# Substitutions in a nanobody against a bacterial cyclic nucleotide-binding protein

The target is a bacterial protein containing a cyclic nucleotide-binding domain, and the sequence here may cover only one domain.

Target sequence: MSELARIETVVFLQSVDVFSYCKAEEVLRIAAIAQERSVAAGEKIYSANEPAEAMFCVVRGSVKVEPGNGETKIVGPLATFGGVDILRSRLRTTSATAETDTLLLAIESDDLFDLLSNNIEIVKALFRHLIERFQHE

Starting nanobody (VHH): EVQLLESGGGLVQPGGSLRLSCAASGRTISGAILAWFRQAPGKERELVSEIDPLGYTTYADSVKGRFTISRDNSKNTLYLQMNSLKPEDTAVYYCNAKLVRYDETYDYWGQGTLVTVSS

The predicted pose of the binder on its target:
Amino acid sequence: MSELARIETVVFLQSVDVFSYCKAEEVLRIAAIAQERSVAAGEKIYSANEPAEAMFCVVRGSVKVEPGNGETKIVGPLATFGGVDILRSRLRTTSATAETDTLLLAIESDDLFDLLSNNIEIVKALFRHLIERFQHE
Amino acid sequence: EVQLLESGGGLVQPGGSLRLSCAASGRTISGAILAWFRQAPGKERELVSEIDPLGYTTYADSVKGRFTISRDNSKNTLYLQMNSLKPEDTAVYYCNAKLVRYDETYDYWGQGTLVTVSS
Repeated sequence: MSELARIETVVFLQSVDVFSYCKAEEVLRIAAIAQERSVAAGEKIYSANEPAEAMFCVVRGSVKVEPGNGETKIVGPLATFGGVDILRSRLRTTSATAETDTLLLAIESDDLFDLLSNNIEIVKALFRHLIERFQHE
Repeated sequence: EVQLLESGGGLVQPGGSLRLSCAASGRTISGAILAWFRQAPGKERELVSEIDPLGYTTYADSVKGRFTISRDNSKNTLYLQMNSLKPEDTAVYYCNAKLVRYDETYDYWGQGTLVTVSS
């Protein structure tokens, strides 16, 4: 059963960093393709070398993301993970495991690419975020 | 830059109530995860309560049922209503805001407000 009303999903996504340059109407379209996924503490979300089929936003809880080179990252609320792999249209380069009981919003890669192909302004907003991140570093 | 200013602390008798406020300036905190922490003399700072942008709240076990966190995004302000106060609630209370920007989490802290619960 859904833990978030549709309006709550929109409100949450407006606070997610990667979507910070999207307009409200664009966030509505992203919310329309987002699906809730509840995962229990210790449950694997994906493993390295699996097909990359979704990106994720953390609503509540925490996720451990483990690259093969030993640097572990903990991802908490308002952050996203798994998006780089689906943009590369390749395999997972990391493994992701819930550390605590975790509520995610999942955006499947096919749905995301369909949305992007029909919404150039969303593509521009995502590029702006990437560019600003590069210049921030 | 976010600046946080706590107010509402003071001296209160056991069983009394206080309401803490934390005013934010410099940037809206509507998209932030907001929290109250406290630090008693000689102890580590501990989480008291947290509220996310959706209004979902969590509380430390020691304060459940007695404290209520709330936020007013139109006033850019966080609140903590503290009821049924006990001497062990004596501490400096800190306002905290967490923001995520460019894959980094930024924590902003206030200067703290002292709450003393004593007869």

The site combines a nonpolar patch, formed by target V11, F12, P77 and L78, with charged neighbours including D17 and R60. A helix near the target's C-terminus adds H129, E132, R133 and H136.

All structures and changes in binding described here are computed predictions, and none has been confirmed by measurement. Each variant is made from the baseline, the best design so far, and compared with it. Substitutions are always in the binder, whose binding loops are CDR1, CDR2 and CDR3.

## L54F + R101K + Y106H

In CDR2, L54 rests against target E8, V11 and F12. In CDR3, R101 forms a salt bridge with target D17 and hydrogen bonds with S20 and Y21, while binder Y106 hydrogen-bonds to target H136.

Predicted affinity for the target worsens greatly. The variant cannot be placed reliably, so its contacts are unknown. Phenylalanine may crowd the site, and lysine has fewer hydrogen-bond donors than arginine, but no substitution can be singled out.

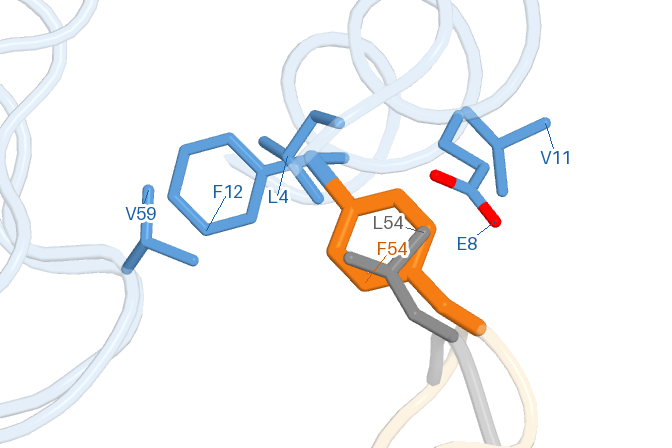
L54F beside target E8, V11 and F12, with the old side chain gray, the new one orange and target residues blue. Each close-up shows one of several predicted models, with close polar atoms joined by dashes; the text counts only contacts that most of the models share.

## G31I + Y56L + D103P

G31 in CDR1 grazes target S15 and L78, and Y56 in CDR2 lies against target R60. D103 in CDR3 makes a salt bridge with target R133 and uses its backbone to hydrogen-bond to target D17, despite their like charges.

This variant sharply reduces predicted binding and yields no dependable pose. Proline lacks both a charge and a backbone NH, making it a plausible cause, though either companion could contribute.

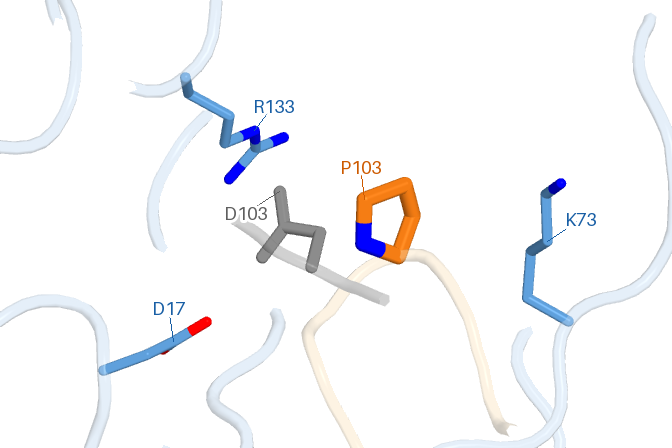
D103P with target D17, K73 and R133.

## I33T

I33 in CDR1 sits against target P77 and L78.

With I33T in place, modelled binding is much weaker than for the baseline, and the binder's position becomes uncertain. Threonine retains the branching but is smaller and polar, which suggests that these two nonpolar target residues need a hydrocarbon partner.

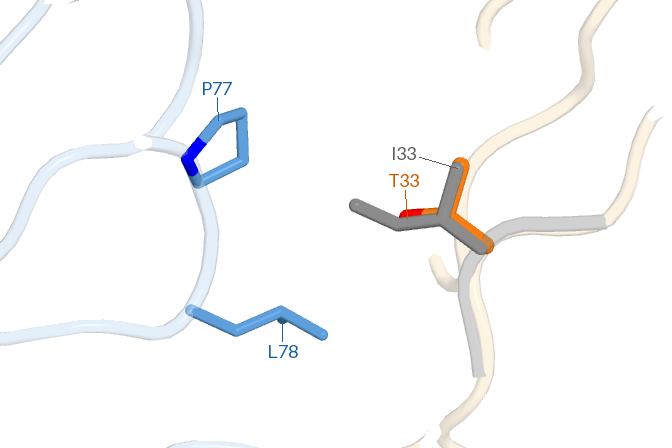
I33T laid onto the baseline pose, beside target P77 and L78.

## S30R + G55R + R101Y

S30 in CDR1 and G55 in CDR2 make no lasting target contact. R101 holds its polar links to target D17, S20 and Y21.

Predicted binding roughly holds, and the baseline is kept. R30 brushes target Q14 and S15, R55 stays free, and Y101 leans on target D17. The pose shifts: binder Y102 gains contacts with target V18 and the T80 backbone but loses Y21 and H129, while binder Y56 leaves target R60. Gains and losses may cancel.

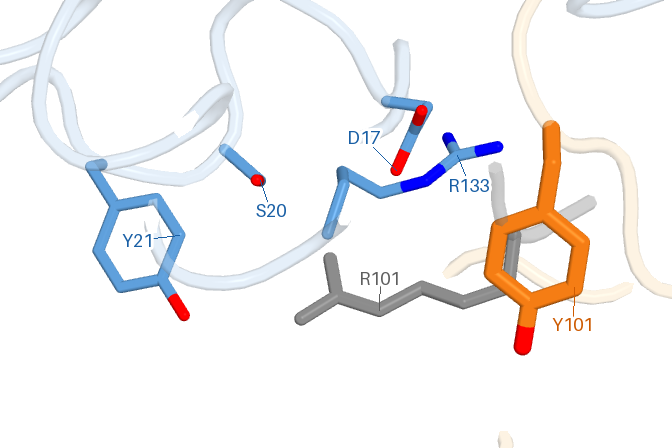
R101Y among target D17, S20, Y21 and R133.

## V100Y

V100 in CDR3 contacts target D17 and L78.

With V100Y in place, the target is predicted to be engaged far worse than by the baseline. No trustworthy pose emerges. The much larger ring may be hard to accommodate with the surrounding loops as they stand.

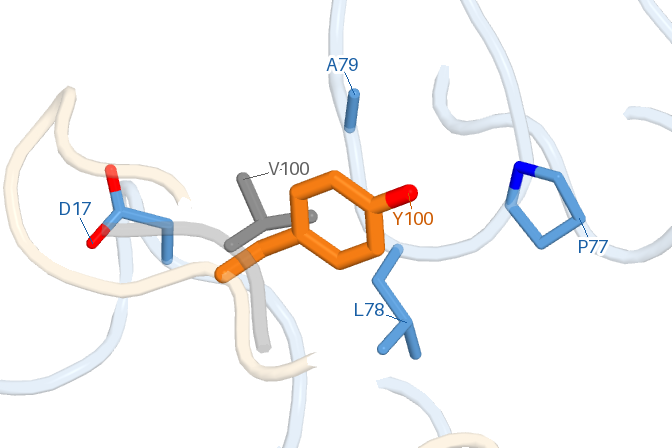
V100Y laid onto the baseline pose, near target D17, P77, L78 and A79.

## I29N

I29 lies in CDR1 and has no consistent contact with the target.

With I29N, the binder is predicted to grip the target better, and this becomes the baseline. N29 also makes no steady contact, but V100 now reaches target A79. An indirect effect on loop shape is possible, although the contacts do not establish one.

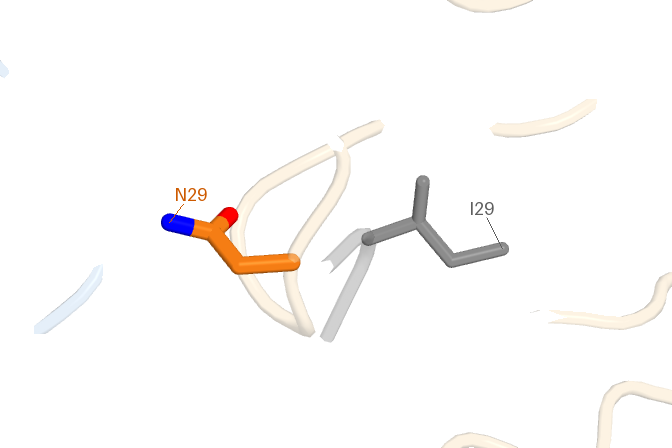
I29N, with no target residue near enough to be drawn.

## L54V

L54 covers target E8, V11 and F12 on the N-terminal helix.

Predicted affinity improves, so L54V joins I29N in the baseline. Valine touches the same target residues, leaving the gain unexplained by contacts alone. A shorter, less flexible nonpolar side chain may fit this surface more comfortably.

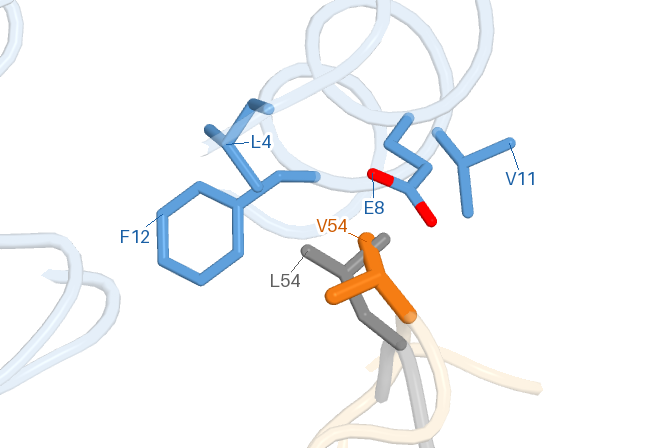
L54V against target L4, E8, V11 and F12.

## V54L + Y56R + V100T

V54 meets target E8, V11 and F12, Y56 meets target R60, and V100 meets target D17, L78 and A79.

Relative to the baseline, this variant greatly reduces computed binding. L54 keeps the same partners, R56 puts a positive charge near target R60, and T100 loses target D17. The pose shifts, separating I33 from target L78, although D103 gains a salt bridge with target K73. Charge repulsion probably adds to the cost of restoring leucine.

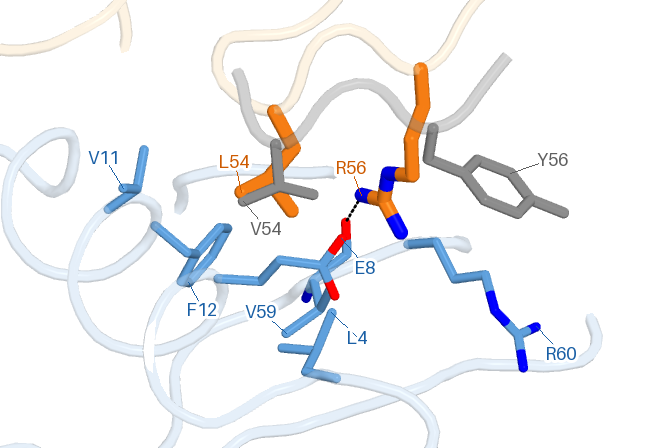
V54L and Y56R with target E8, V11, F12 and R60.

## S30T + P53V + V100Y

S30 lightly touches target S15. P53 in CDR2 rests on target S15 and L78, and V100 on target D17, L78 and A79.

With these in place, predicted binding is stronger, and all three enter the baseline. T30 remains peripheral, while V53 adds target F12. Y100 gives up target D17, keeps L78 and A79, and hydrogen-bonds to the target's T80 backbone. D103 switches its backbone hydrogen bond from target D17 to K73, escaping a like charge, and binder R101 now rests against target D17.

V100Y alone was strongly disfavored in the starting design, so its effect appears to depend on its surroundings. Either its companions or the earlier substitutions may make room for it, and none can take sole credit.

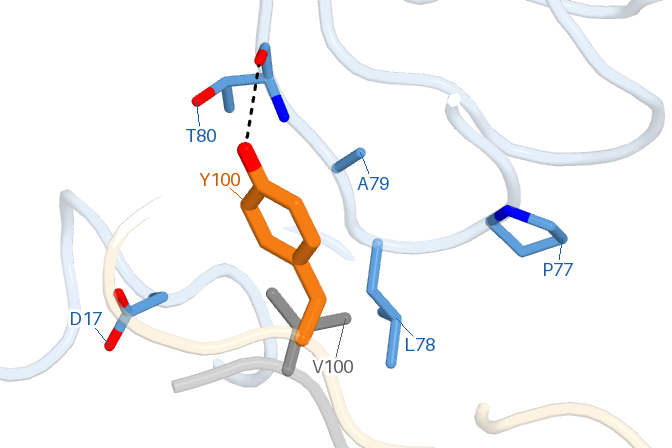
V100Y with target D17, L78, A79 and T80.

## R101M

In this baseline, R101 lies along target D17.

Predicted binding with R101M holds about level, and arginine stays. Methionine only skims target D17. Since it is long and flexible but uncharged, a positive charge seems dispensable here.

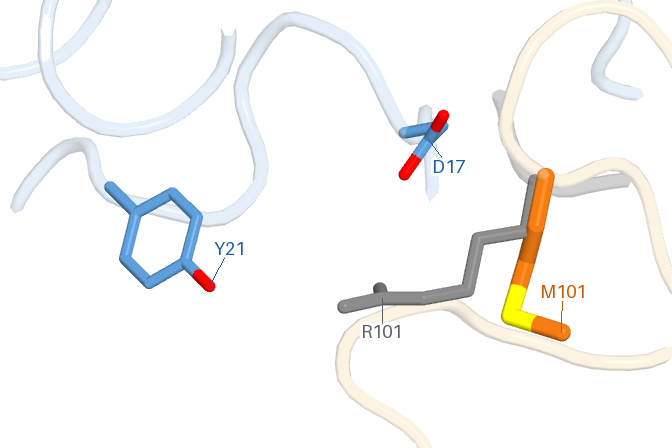
R101M near target D17 and Y21.

## R101G

The same arginine, in contact with target D17, now becomes glycine.

The target is expected to be engaged far worse than by the baseline, and no reliable complex is obtained. Removing the side chain eliminates its packing and frees the backbone, which may loosen CDR3.

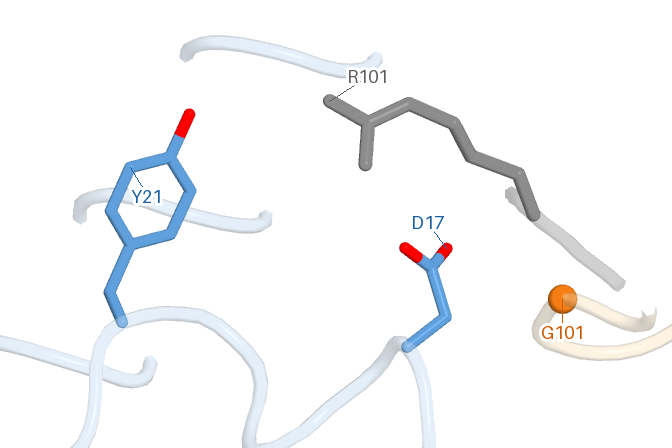
R101G near target D17 and Y21.

## V53I + Y56G + Y100V

V53 contacts target F12, S15 and L78, and Y56 contacts target R60. Y100 covers target L78 and A79 and bonds to the T80 backbone.

This binder is predicted to grip the target much worse. I53 loses target S15, G56 has no steady partner, and V100 retains only target L78. V54 also parts from target V11 and F12. Removing two aromatic rings probably thins the interface, though the individual effects are not separated.

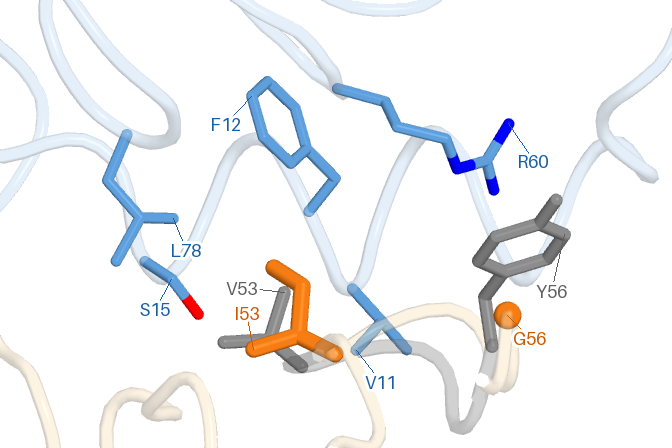
V53I and Y56G with target F12, S15, R60 and L78.

## R101L

Leucine replaces the arginine that rests on target D17.

Computed affinity worsens greatly. L101 still contacts target D17, so the contacts do not explain the drop. Lost charge is an unlikely cause because methionine is tolerated. Leucine's shorter, branched shape may suit the loop poorly.

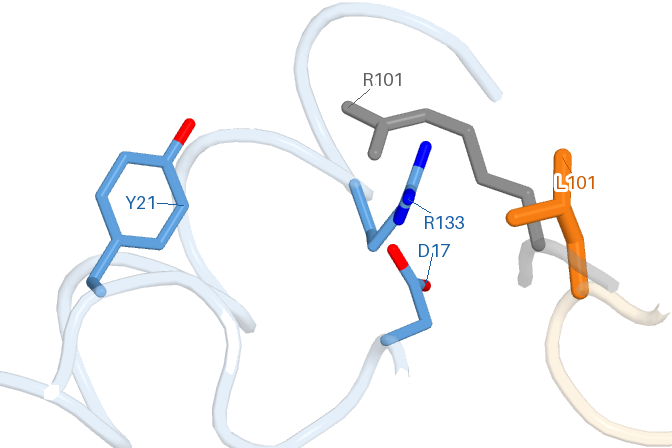
R101L with target D17, Y21 and R133.

## D103S

D103 pairs with target R133 through its carboxylate and with target K73 through its backbone.

The D103S variant reduces predicted binding. Serine makes only glancing contact with target D17 and R133, and both earlier links disappear. A negative charge probably suits these basic neighbours better than a short, neutral side chain.

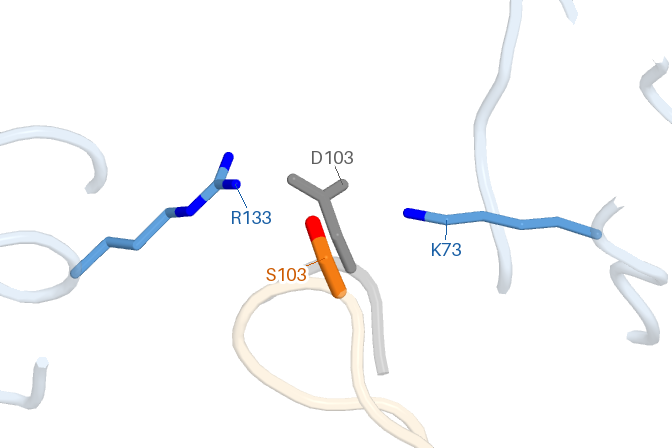
D103S beside target K73 and R133.

## D52P

In the current baseline, D52 in CDR2 forms a salt bridge with target R60.

With D52P in place, modelled binding is far weaker, with no well-defined pose. Proline removes the charge and constrains the backbone just before binder V53 and V54. Either effect could account for the loss.

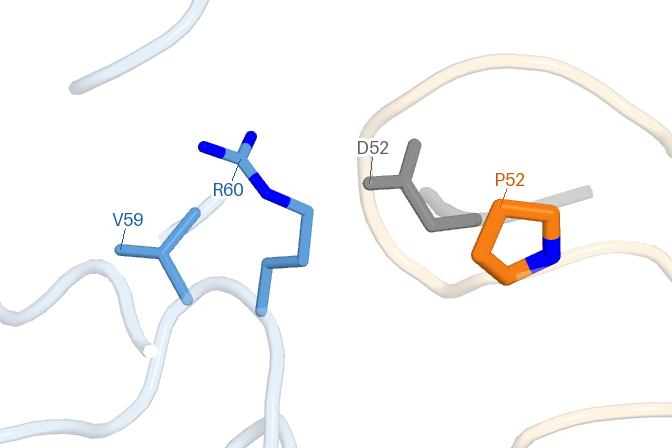
D52P beside target V59 and R60.

## G31A

G31 makes faint contact with target S15 and L78.

Predicted binding with G31A worsens greatly. A31 has no steady contact, while neighbouring A32 settles onto target P77 and L78. Binder I33 and V53 both lose target L78. Glycine may permit a backbone shape or close approach that even a methyl group disturbs.

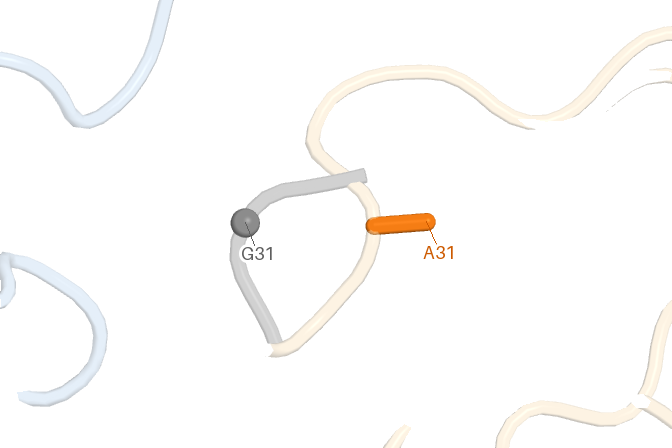
G31A, with the old binder laid onto the new pose and no target residue close enough to be drawn.

## A32F + I33T + T105E

A32 in CDR1 brushes target L78, and I33 rests on target P77 and L78. T105 in CDR3 has no regular partner.

With these in place, the target is predicted to be engaged far worse, and the pose is unresolved. I33T was already disfavored alone and may be sufficient, so little can be concluded about the other two.

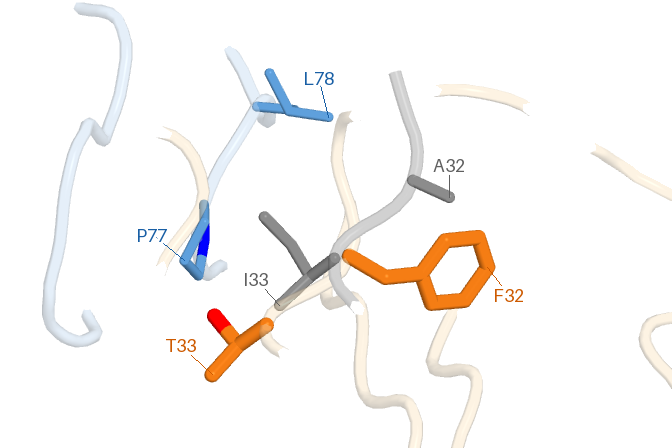
I33T and A32F near target P77 and L78.

## T30F + I33T + R101M

T30 grazes target S15, I33 contacts target P77 and L78, and R101 contacts target D17.

This binder is expected to grip the target much worse and cannot be positioned with confidence. R101M alone changes little, so I33T is again the likeliest cause, although T30F may contribute.

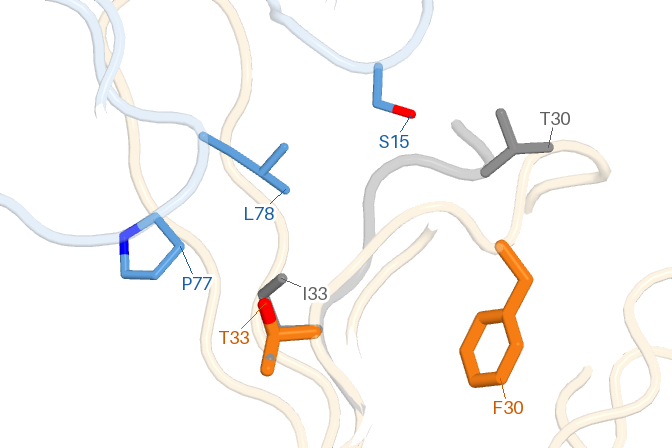
I33T and T30F laid onto the baseline pose, near target S15, P77 and L78.

## The resulting design

The best design carries I29N + S30T + P53V + L54V + V100Y. Its predicted binding is far better than the start's, and its interface is modelled with moderate confidence.

Final sequence: EVQLLESGGGLVQPGGSLRLSCAASGRTNTGAILAWFRQAPGKERELVSEIDVVGYTTYADSVKGRFTISRDNSKNTLYLQMNSLKPEDTAVYYCNAKLYRYDETYDYWGQGTLVTVSS

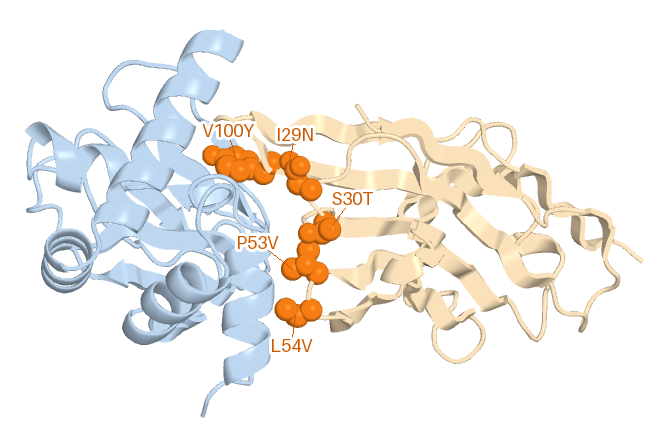
The whole final complex, with the target pale blue, the binder pale orange and side chains that differ from the start as orange spheres.

## What this target wants from a binder

The predictions favor compact nonpolar side chains at the centre: I33 on target P77 and L78, V53 on target F12 and L78, and V54 on target V11 and F12. Aromatic rings extend the interface, with Y56 against target R60 and Y100 across target L78 and A79, provided the surrounding sequence accommodates it. Binder Y102 covers the target's C-terminal helix, although it is never substituted.

The favored design also matches charges, pairing D52 with target R60 and D103 with target R133. At binder position 101, shape seems to matter more than charge: arginine and methionine serve about equally, and tyrosine is tolerated in one combination. Away from direct contact, asparagine is preferred to isoleucine at position 29.

The predictions argue against threonine at 33, glycine or leucine at 101, proline at 52, serine at 103 and even alanine in place of G31. They also discourage arginine or glycine at 56, though that evidence comes only from combined substitutions.